# Designing a minibinder against a DsrE family protein

The site on this DsrE family protein poses a problem of mixed chemistry. Acidic and basic side chains lie among small hydrophobic residues, polar amides and loops with exposed backbone, and a helical binder of 64 residues has to present a suitable partner to each patch it covers. Every structure and every effect on binding described here comes from a computer model's assessment of the interface, not from measurement.

Target sequence: MHIAIATTWGPTDTTRATLPFLHARAAREQGDSVTLMLLHDAVLLANGDTAQDIVAFGPPPLGPIFDELAADPQVDVVVCTPCVKVRRIAEGDLHANTRLGTLGDFHRAIRENNATVANYG

Starting binder sequence: NYLENTVRRYERSDDKADIKNAKYMIKKLERRLEGLSDKNSKDYKMLERNVRRLQRVVRRLEAA

Each round makes one substitution in the parent, meaning the best design so far, and compares the variant with it.

## Round 1: glutamate in place of Lys28

What does reversing this charge in the binder's second helix do?

Result: Predicted binding is weaker. Lys28 hydrogen-bonds to the backbone of target Ala70, Asp72 and Val75 and rests against Ala71 and Pro73, whereas the glutamate variant cannot be placed with confidence. Backbone carbonyls need a hydrogen-bond donor, which probably explains why lysine suits this spot and a carboxylate does not.

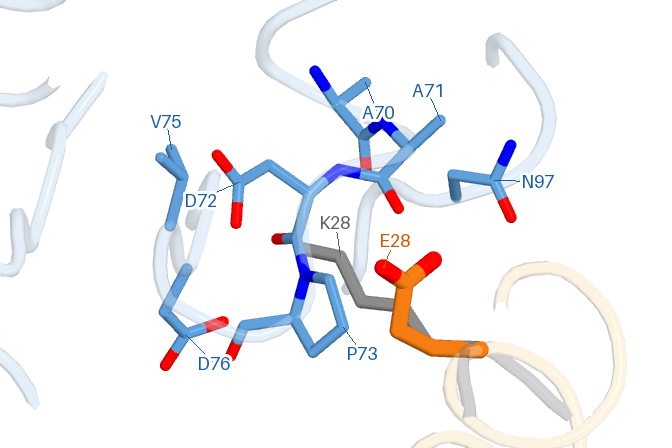
Glutamate (orange) in place of Lys28 (gray), overlaid on the parent's pose, with target residues including Ala70, Asp72 and Val75 in blue. Dashes in these pictures mark polar contacts in a single prediction; the discussion ignores those that don't recur across predictions.

## Round 2: glutamate in place of Arg9

How does a charge reversal fare in the first helix?

Result: The variant comes out behind in the prediction. Arg9 forms a salt bridge with target Glu112 while lying against the like-charged Arg108. Glutamate might seem a good partner for Arg108, but no reliable complex emerges, suggesting that the pairing with Glu112 matters more.

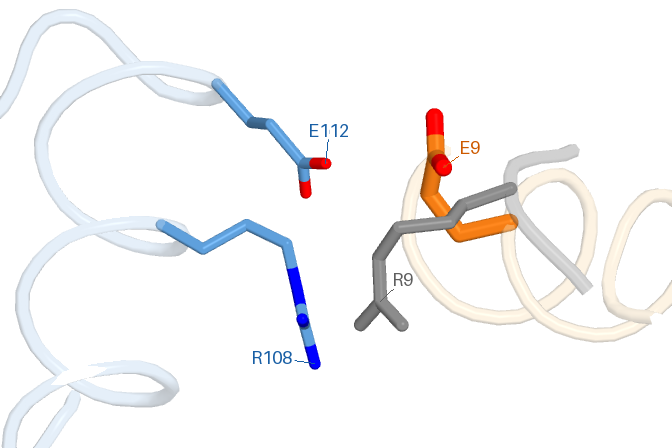
Glutamate in place of Arg9, with target Arg108 and Glu112.

## Round 3: glutamine in place of Arg32

Does a neutral amide late in the second helix change anything?

Result: Predicted binding is about the same, and the parent stays. Arginine and glutamine both lean on target Pro73, so that contact appears not to need a charge. Binder Asn5 gains a hydrogen bond to the backbone of target Glu112, without evident benefit.

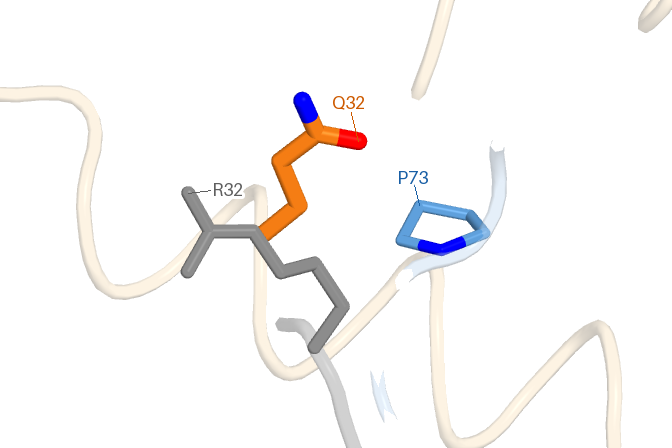
Glutamine in place of Arg32, with target Pro73.

## Round 4: methionine in place of Lys28

What happens with an uncharged side chain of similar length?

Result: The design underperforms in silico, and its position on the target becomes uncertain. Methionine can mimic lysine's hydrocarbon stem but cannot donate hydrogen bonds to the target backbone. Together with the glutamate result, this points to the ammonium tip as the useful part of Lys28.

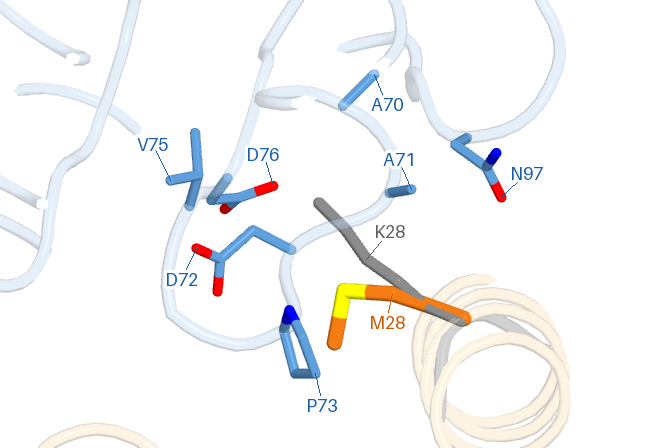
Methionine in place of Lys28, overlaid on the parent's pose, with target residues including Ala70, Asp72 and Val75.

## Round 5: isoleucine in place of Arg32

How does a branched hydrophobic residue fare at this position?

Result: It comes out ahead in the prediction and becomes the parent. Where arginine touches only target Pro73, isoleucine also reaches Ala71, and its hydrocarbon plausibly suits this small nonpolar patch.

Other contacts shift too and may contribute. Binder Tyr2 gains contact and a hydrogen bond with target Asp76, and the backbone of binder Leu3 bonds to target Gln74, while binder Lys28 and Leu29 lose touch with Pro73.

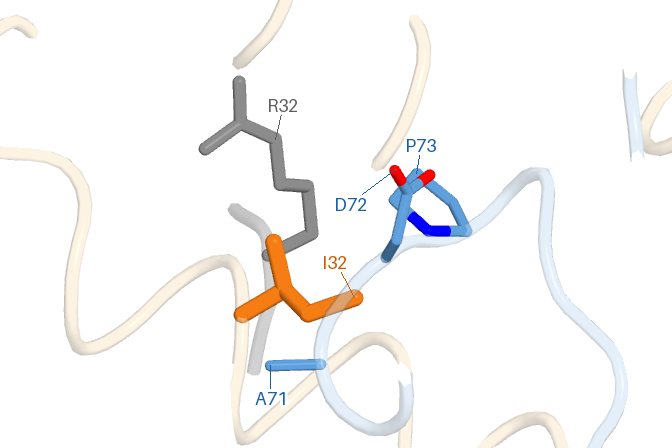
Isoleucine in place of Arg32, with target Ala71, Asp72 and Pro73.

## Round 6: arginine in place of Lys27

What follows from exchanging one basic residue for another here in the second helix?

Result: The two designs are roughly level in silico, so Lys27 stays. Neither side chain makes a lasting contact with the target, which probably accounts for the tie. Nearby, binder Arg31 gains a hydrogen bond to the backbone of target Ala96, and binder Lys28 loses a contact with target Asn97.

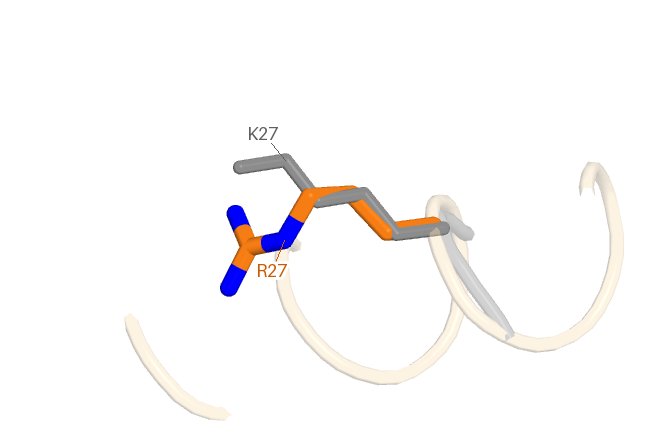
Arginine in place of Lys27, with no target residue near enough to be drawn.

## Round 7: methionine in place of Tyr2

What does trading an aromatic ring for a flexible chain do at the start of the first helix?

Result: Predicted binding is much stronger, and the substitution is carried forward. Tyrosine lies against target His2, Ser33, Gln74, Asp76 and Asn113 and hydrogen-bonds to Asp76. Methionine gives up that bond and the Ser33 contact, keeps the rest and adds Val75.

Binder Asn5 now touches target Glu112 and hydrogen-bonds to Asn113, binder Arg31 bonds to the backbone of target Ala96, and binder Lys28 leaves target Asn97. A pliable side chain may fit here more easily than a ring and let the surrounding interface settle.

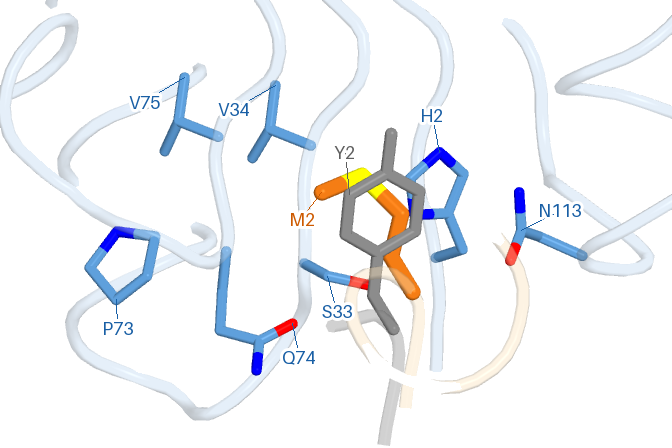
Methionine in place of Tyr2, with target residues including His2, Gln74, Val75 and Asn113.

## Round 8: aspartate in place of Arg9

How does the shorter acidic residue fare at this first-helix position?

Result: It falls far behind in the prediction. Arginine's salt bridge to target Glu112 and its contact with Arg108 give way to a complex too uncertain to interpret. As with glutamate, the likely trouble is a negative charge where Glu112 previously has a positive partner.

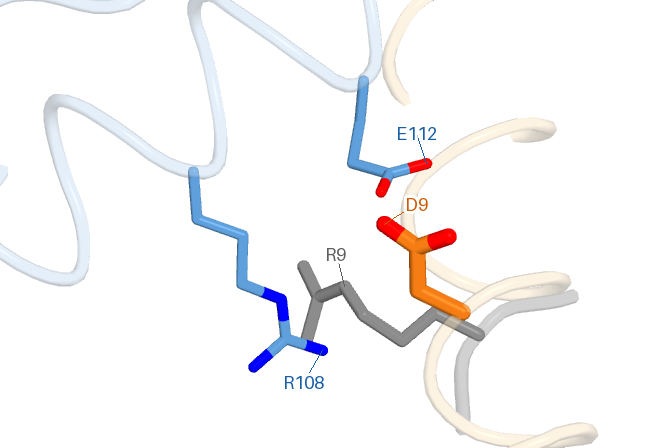
Aspartate in place of Arg9, with target Arg108 and Glu112.

## Round 9: arginine in place of Thr6

What happens when a small polar residue in the first helix becomes long and basic?

Result: The variant outperforms the parent in silico and replaces it. Threonine only grazes target Glu112, while arginine forms salt bridges with Asp76 and Glu112. These pairings appear to outweigh both the nearby positive charge of target Arg99 and the loss of close packing between binder Arg9 and Glu112.

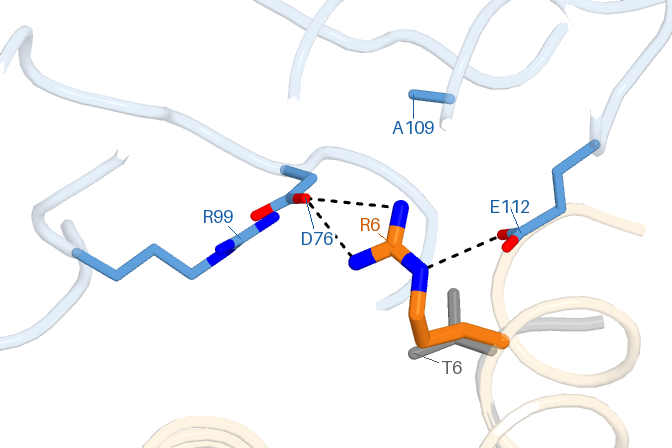
Arginine in place of Thr6, with target Asp76, Arg99, Ala109 and Glu112.

## Round 10: lysine in place of Arg31

What is the effect of this charge-preserving substitution in the second helix?

Result: Predicted binding is much weaker. Arg31 rests on target Ala96 and hydrogen-bonds to its backbone and to Asn97, but with lysine the model finds no dependable arrangement. Since the charge is unchanged, the reach and spread of donors in arginine's flat guanidinium group probably matter.

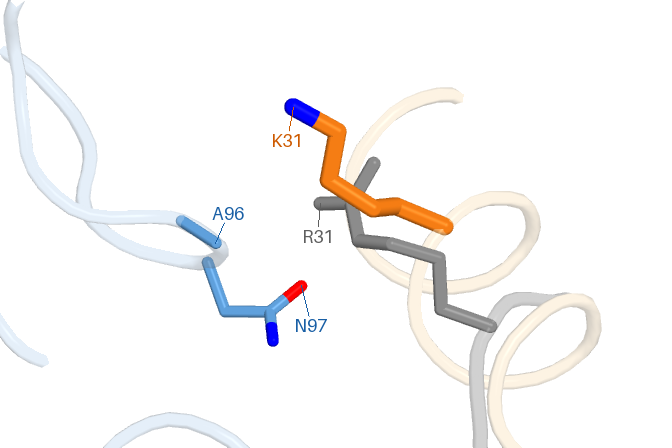
Lysine in place of Arg31, with target Ala96 and Asn97.

## Round 11: proline in place of Arg31

How does a cyclic residue fare at the same position?

Result: The design underperforms by a wide margin in silico, with no trustworthy placement on the target. Proline cannot reproduce arginine's hydrogen bonds to target Ala96 and Asn97. It also lacks a backbone amide hydrogen and may distort the second helix.

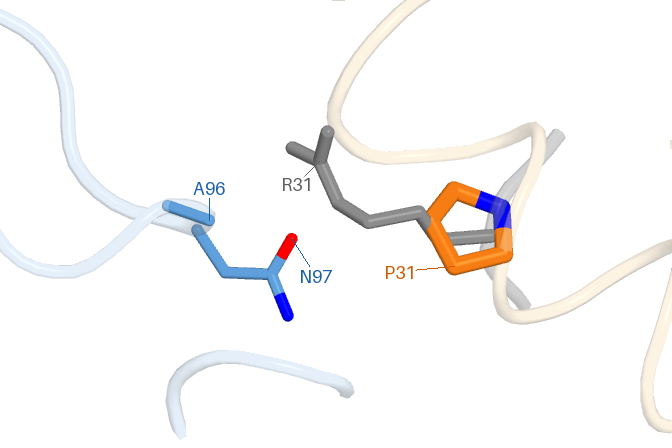
Proline in place of Arg31, overlaid on the parent's pose, with target Ala96 and Asn97.

## Round 12: isoleucine in place of Arg6

What does a hydrophobic side chain do at this point in the first helix?

Result: It comes out far behind in the prediction. Isoleucine merely brushes target Asp76 and Glu112, and losing arginine's salt bridges to them is the likeliest cause. Like threonine, it is short and uncharged.

Binder Asn1 and the Met2 backbone also lose their hydrogen bonds to target Gln74, and Met2 parts from target Asn113, although binder Lys28 regains contact with target Asn97.

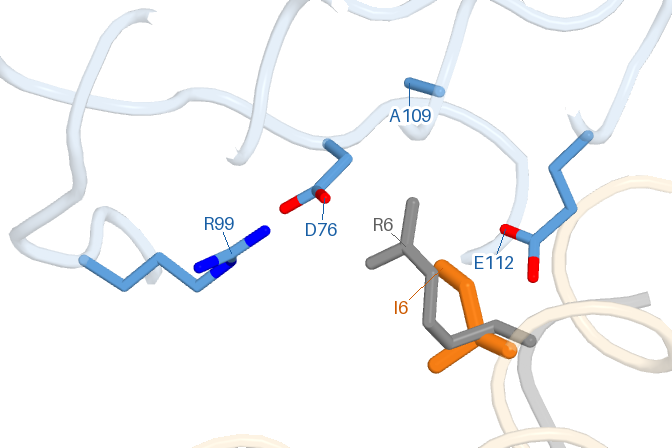
Isoleucine in place of Arg6, with target Asp76, Arg99, Ala109 and Glu112.

## Round 13: histidine in place of Met2

How does a small polar ring compare with methionine?

Result: Predicted binding is far weaker. The binder's histidine touches target His2 and Ser33, hydrogen-bonds to Asn113 and keeps the backbone bond to Gln74, but lacks methionine's packing against Gln74, Val75, Asp76 and Asn113. Binder Arg6 settles against target Asp76 and loses its salbridge with Glu112. As with tyrosine, a side-chain hydrogen bond seems a poor trade for methionine's fit.

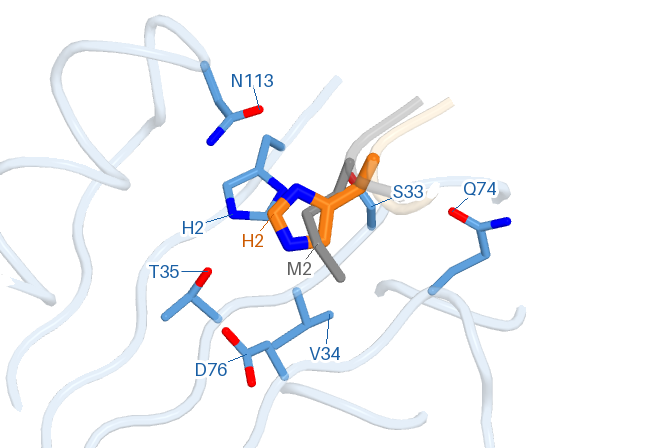
Histidine in place of binder Met2, with target residues including His2, Ser33, Gln74 and Asn113.

## Round 14: methionine in place of Lys20

What follows from removing this charge early in the second helix?

Result: The variant trails the parent by a long way in silico. Lys20 forms a salt bridge with target Glu91, whereas methionine finds no consistent partner. No other contact changes, which suggests that this ion pair is an important anchor.

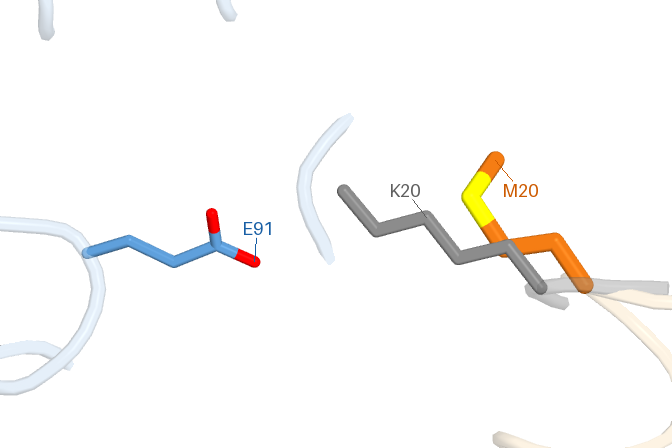
Methionine in place of Lys20, with target Glu91.

## Round 15: tyrosine in place of Arg31

How does a large aromatic residue with a hydroxyl group fare here?

Result: It comes out far behind in the prediction. Tyrosine lies against target Asn97 but lacks arginine's hydrogen bonds to that residue and the Ala96 backbone. Binder Lys28 picks up Asn97, while binder Met2, Leu3 and Asn5 lose contacts with target Asn113, Gln74 and Glu112, respectively. Arg31 may therefore help set the orientation of the whole binder.

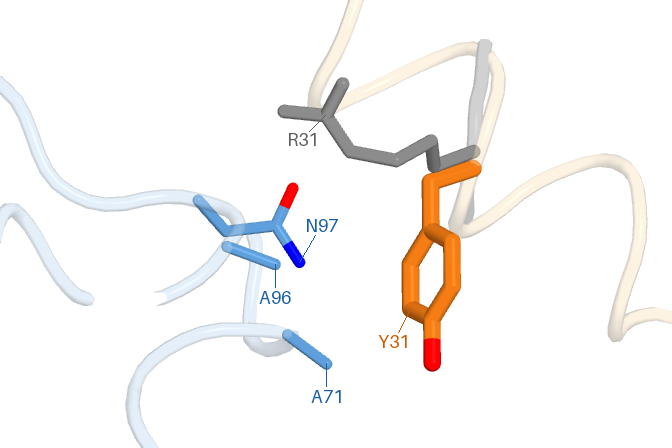
Tyrosine in place of Arg31, with target Ala71, Ala96 and Asn97.

## Round 16: histidine in place of Arg9

What does a mostly neutral side chain do at this position?

Result: Predicted binding is weaker. Histidine avoids the like-charge encounter with target Arg108 but hardly reaches Glu112, and the salt bridge is gone. A new hydrogen bond from the backbone of binder Arg6 to Glu112 does not make up the difference. Like the acidic variants, this one suggests a need for length and positive charge.

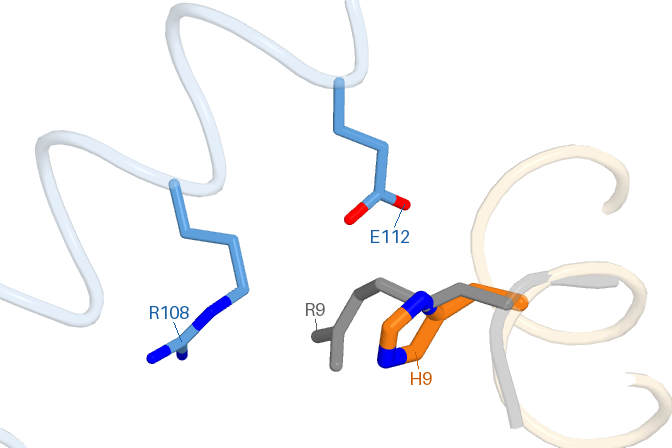
Histidine in place of Arg9, with target Arg108 and Glu112.

## Round 17: serine in place of Asn1

What is the effect of a smaller polar residue at the binder's amino terminus?

Result: The prediction is essentially unchanged, and Asn1 stays. Asparagine hydrogen-bonds to target Gln74, while serine only skims Gln74 and Asn113. That bond seems to contribute little, perhaps because chain ends tend to be mobile and exposed to water.

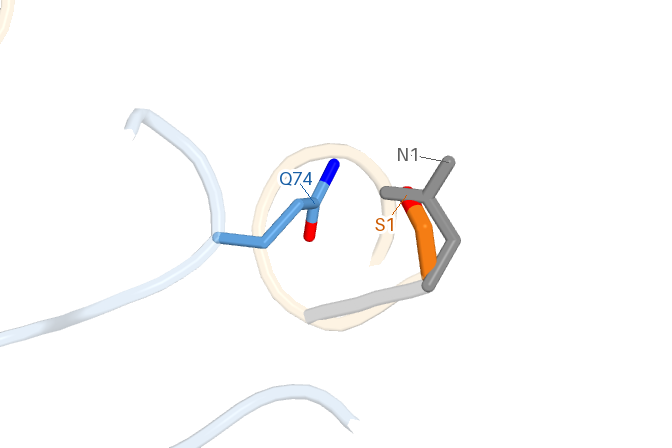
Serine in place of Asn1, with target Gln74.

## Round 18: phenylalanine in place of Leu3

What happens with a larger hydrophobic residue early in the first helix?

Result: The design underperforms heavily in silico, and its binding mode is unresolved. Leu3 meets target Gln74 only through a backbone hydrogen bond, which phenylalanine could also make, so the contacts do not explain the loss. The ring might disturb the binder's own packing.

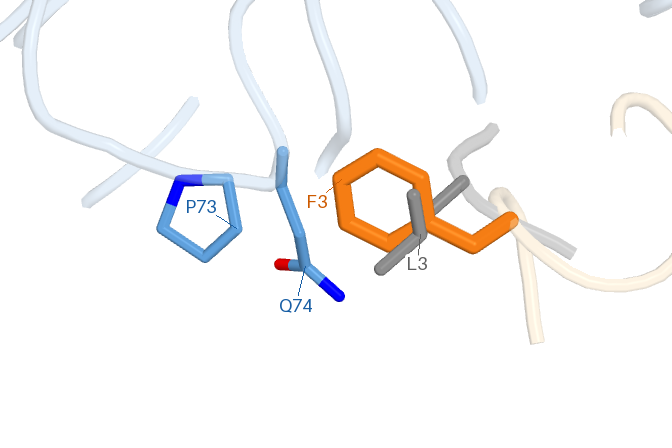
Phenylalanine in place of Leu3, with target Pro73 and Gln74.

## The final design

The best design is the one from round 9, with methionine in place of Tyr2, arginine in place of Thr6 and isoleucine in place of Arg32. Its predicted binding is much stronger than that of the starting design, and its interface is modelled with confidence.

Final binder sequence: NMLENRVRRYERSDDKADIKNAKYMIKKLERILEGLSDKNSKDYKMLERNVRRLQRVVRRLEAA

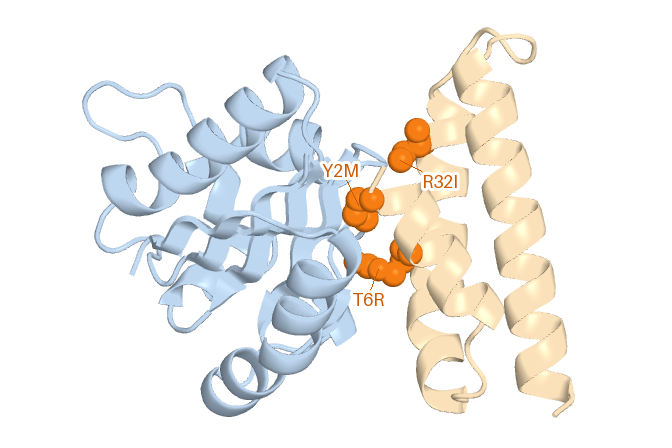
The whole final complex, with the target in pale blue, the binder in pale orange and the side chains that differ from the start as orange spheres.

## What this target wants from a binder

On the binder's first helix, the predictions favor flexible, nonpolar methionine at position 2, fitted against target His2, Gln74, Val75, Asp76 and Asn113. They also favor long, positive side chains at positions 6 and 9, where arginines pair with target Glu112 and Arg6 reaches Asp76 as well.

On the second helix, they favor lysine at 20 for target Glu91, lysine at 28 for the backbone of target Ala70, Asp72 and Val75, and specifically arginine at 31 for target Ala96 and Asn97. Hydrophobic isoleucine at 32 suits target Ala71 and Pro73. Binder Tyr24 lies across target Asn97, Thr98 and Arg99, though no substitution tests its importance.

The predictions disfavor the rings tried at binder positions 2 and 3, loss or reversal of the positive charges at 6, 9, 20 and 28, and replacement of Arg31, even by lysine. Positions 1 and 27 tolerate the conservative substitutions tried.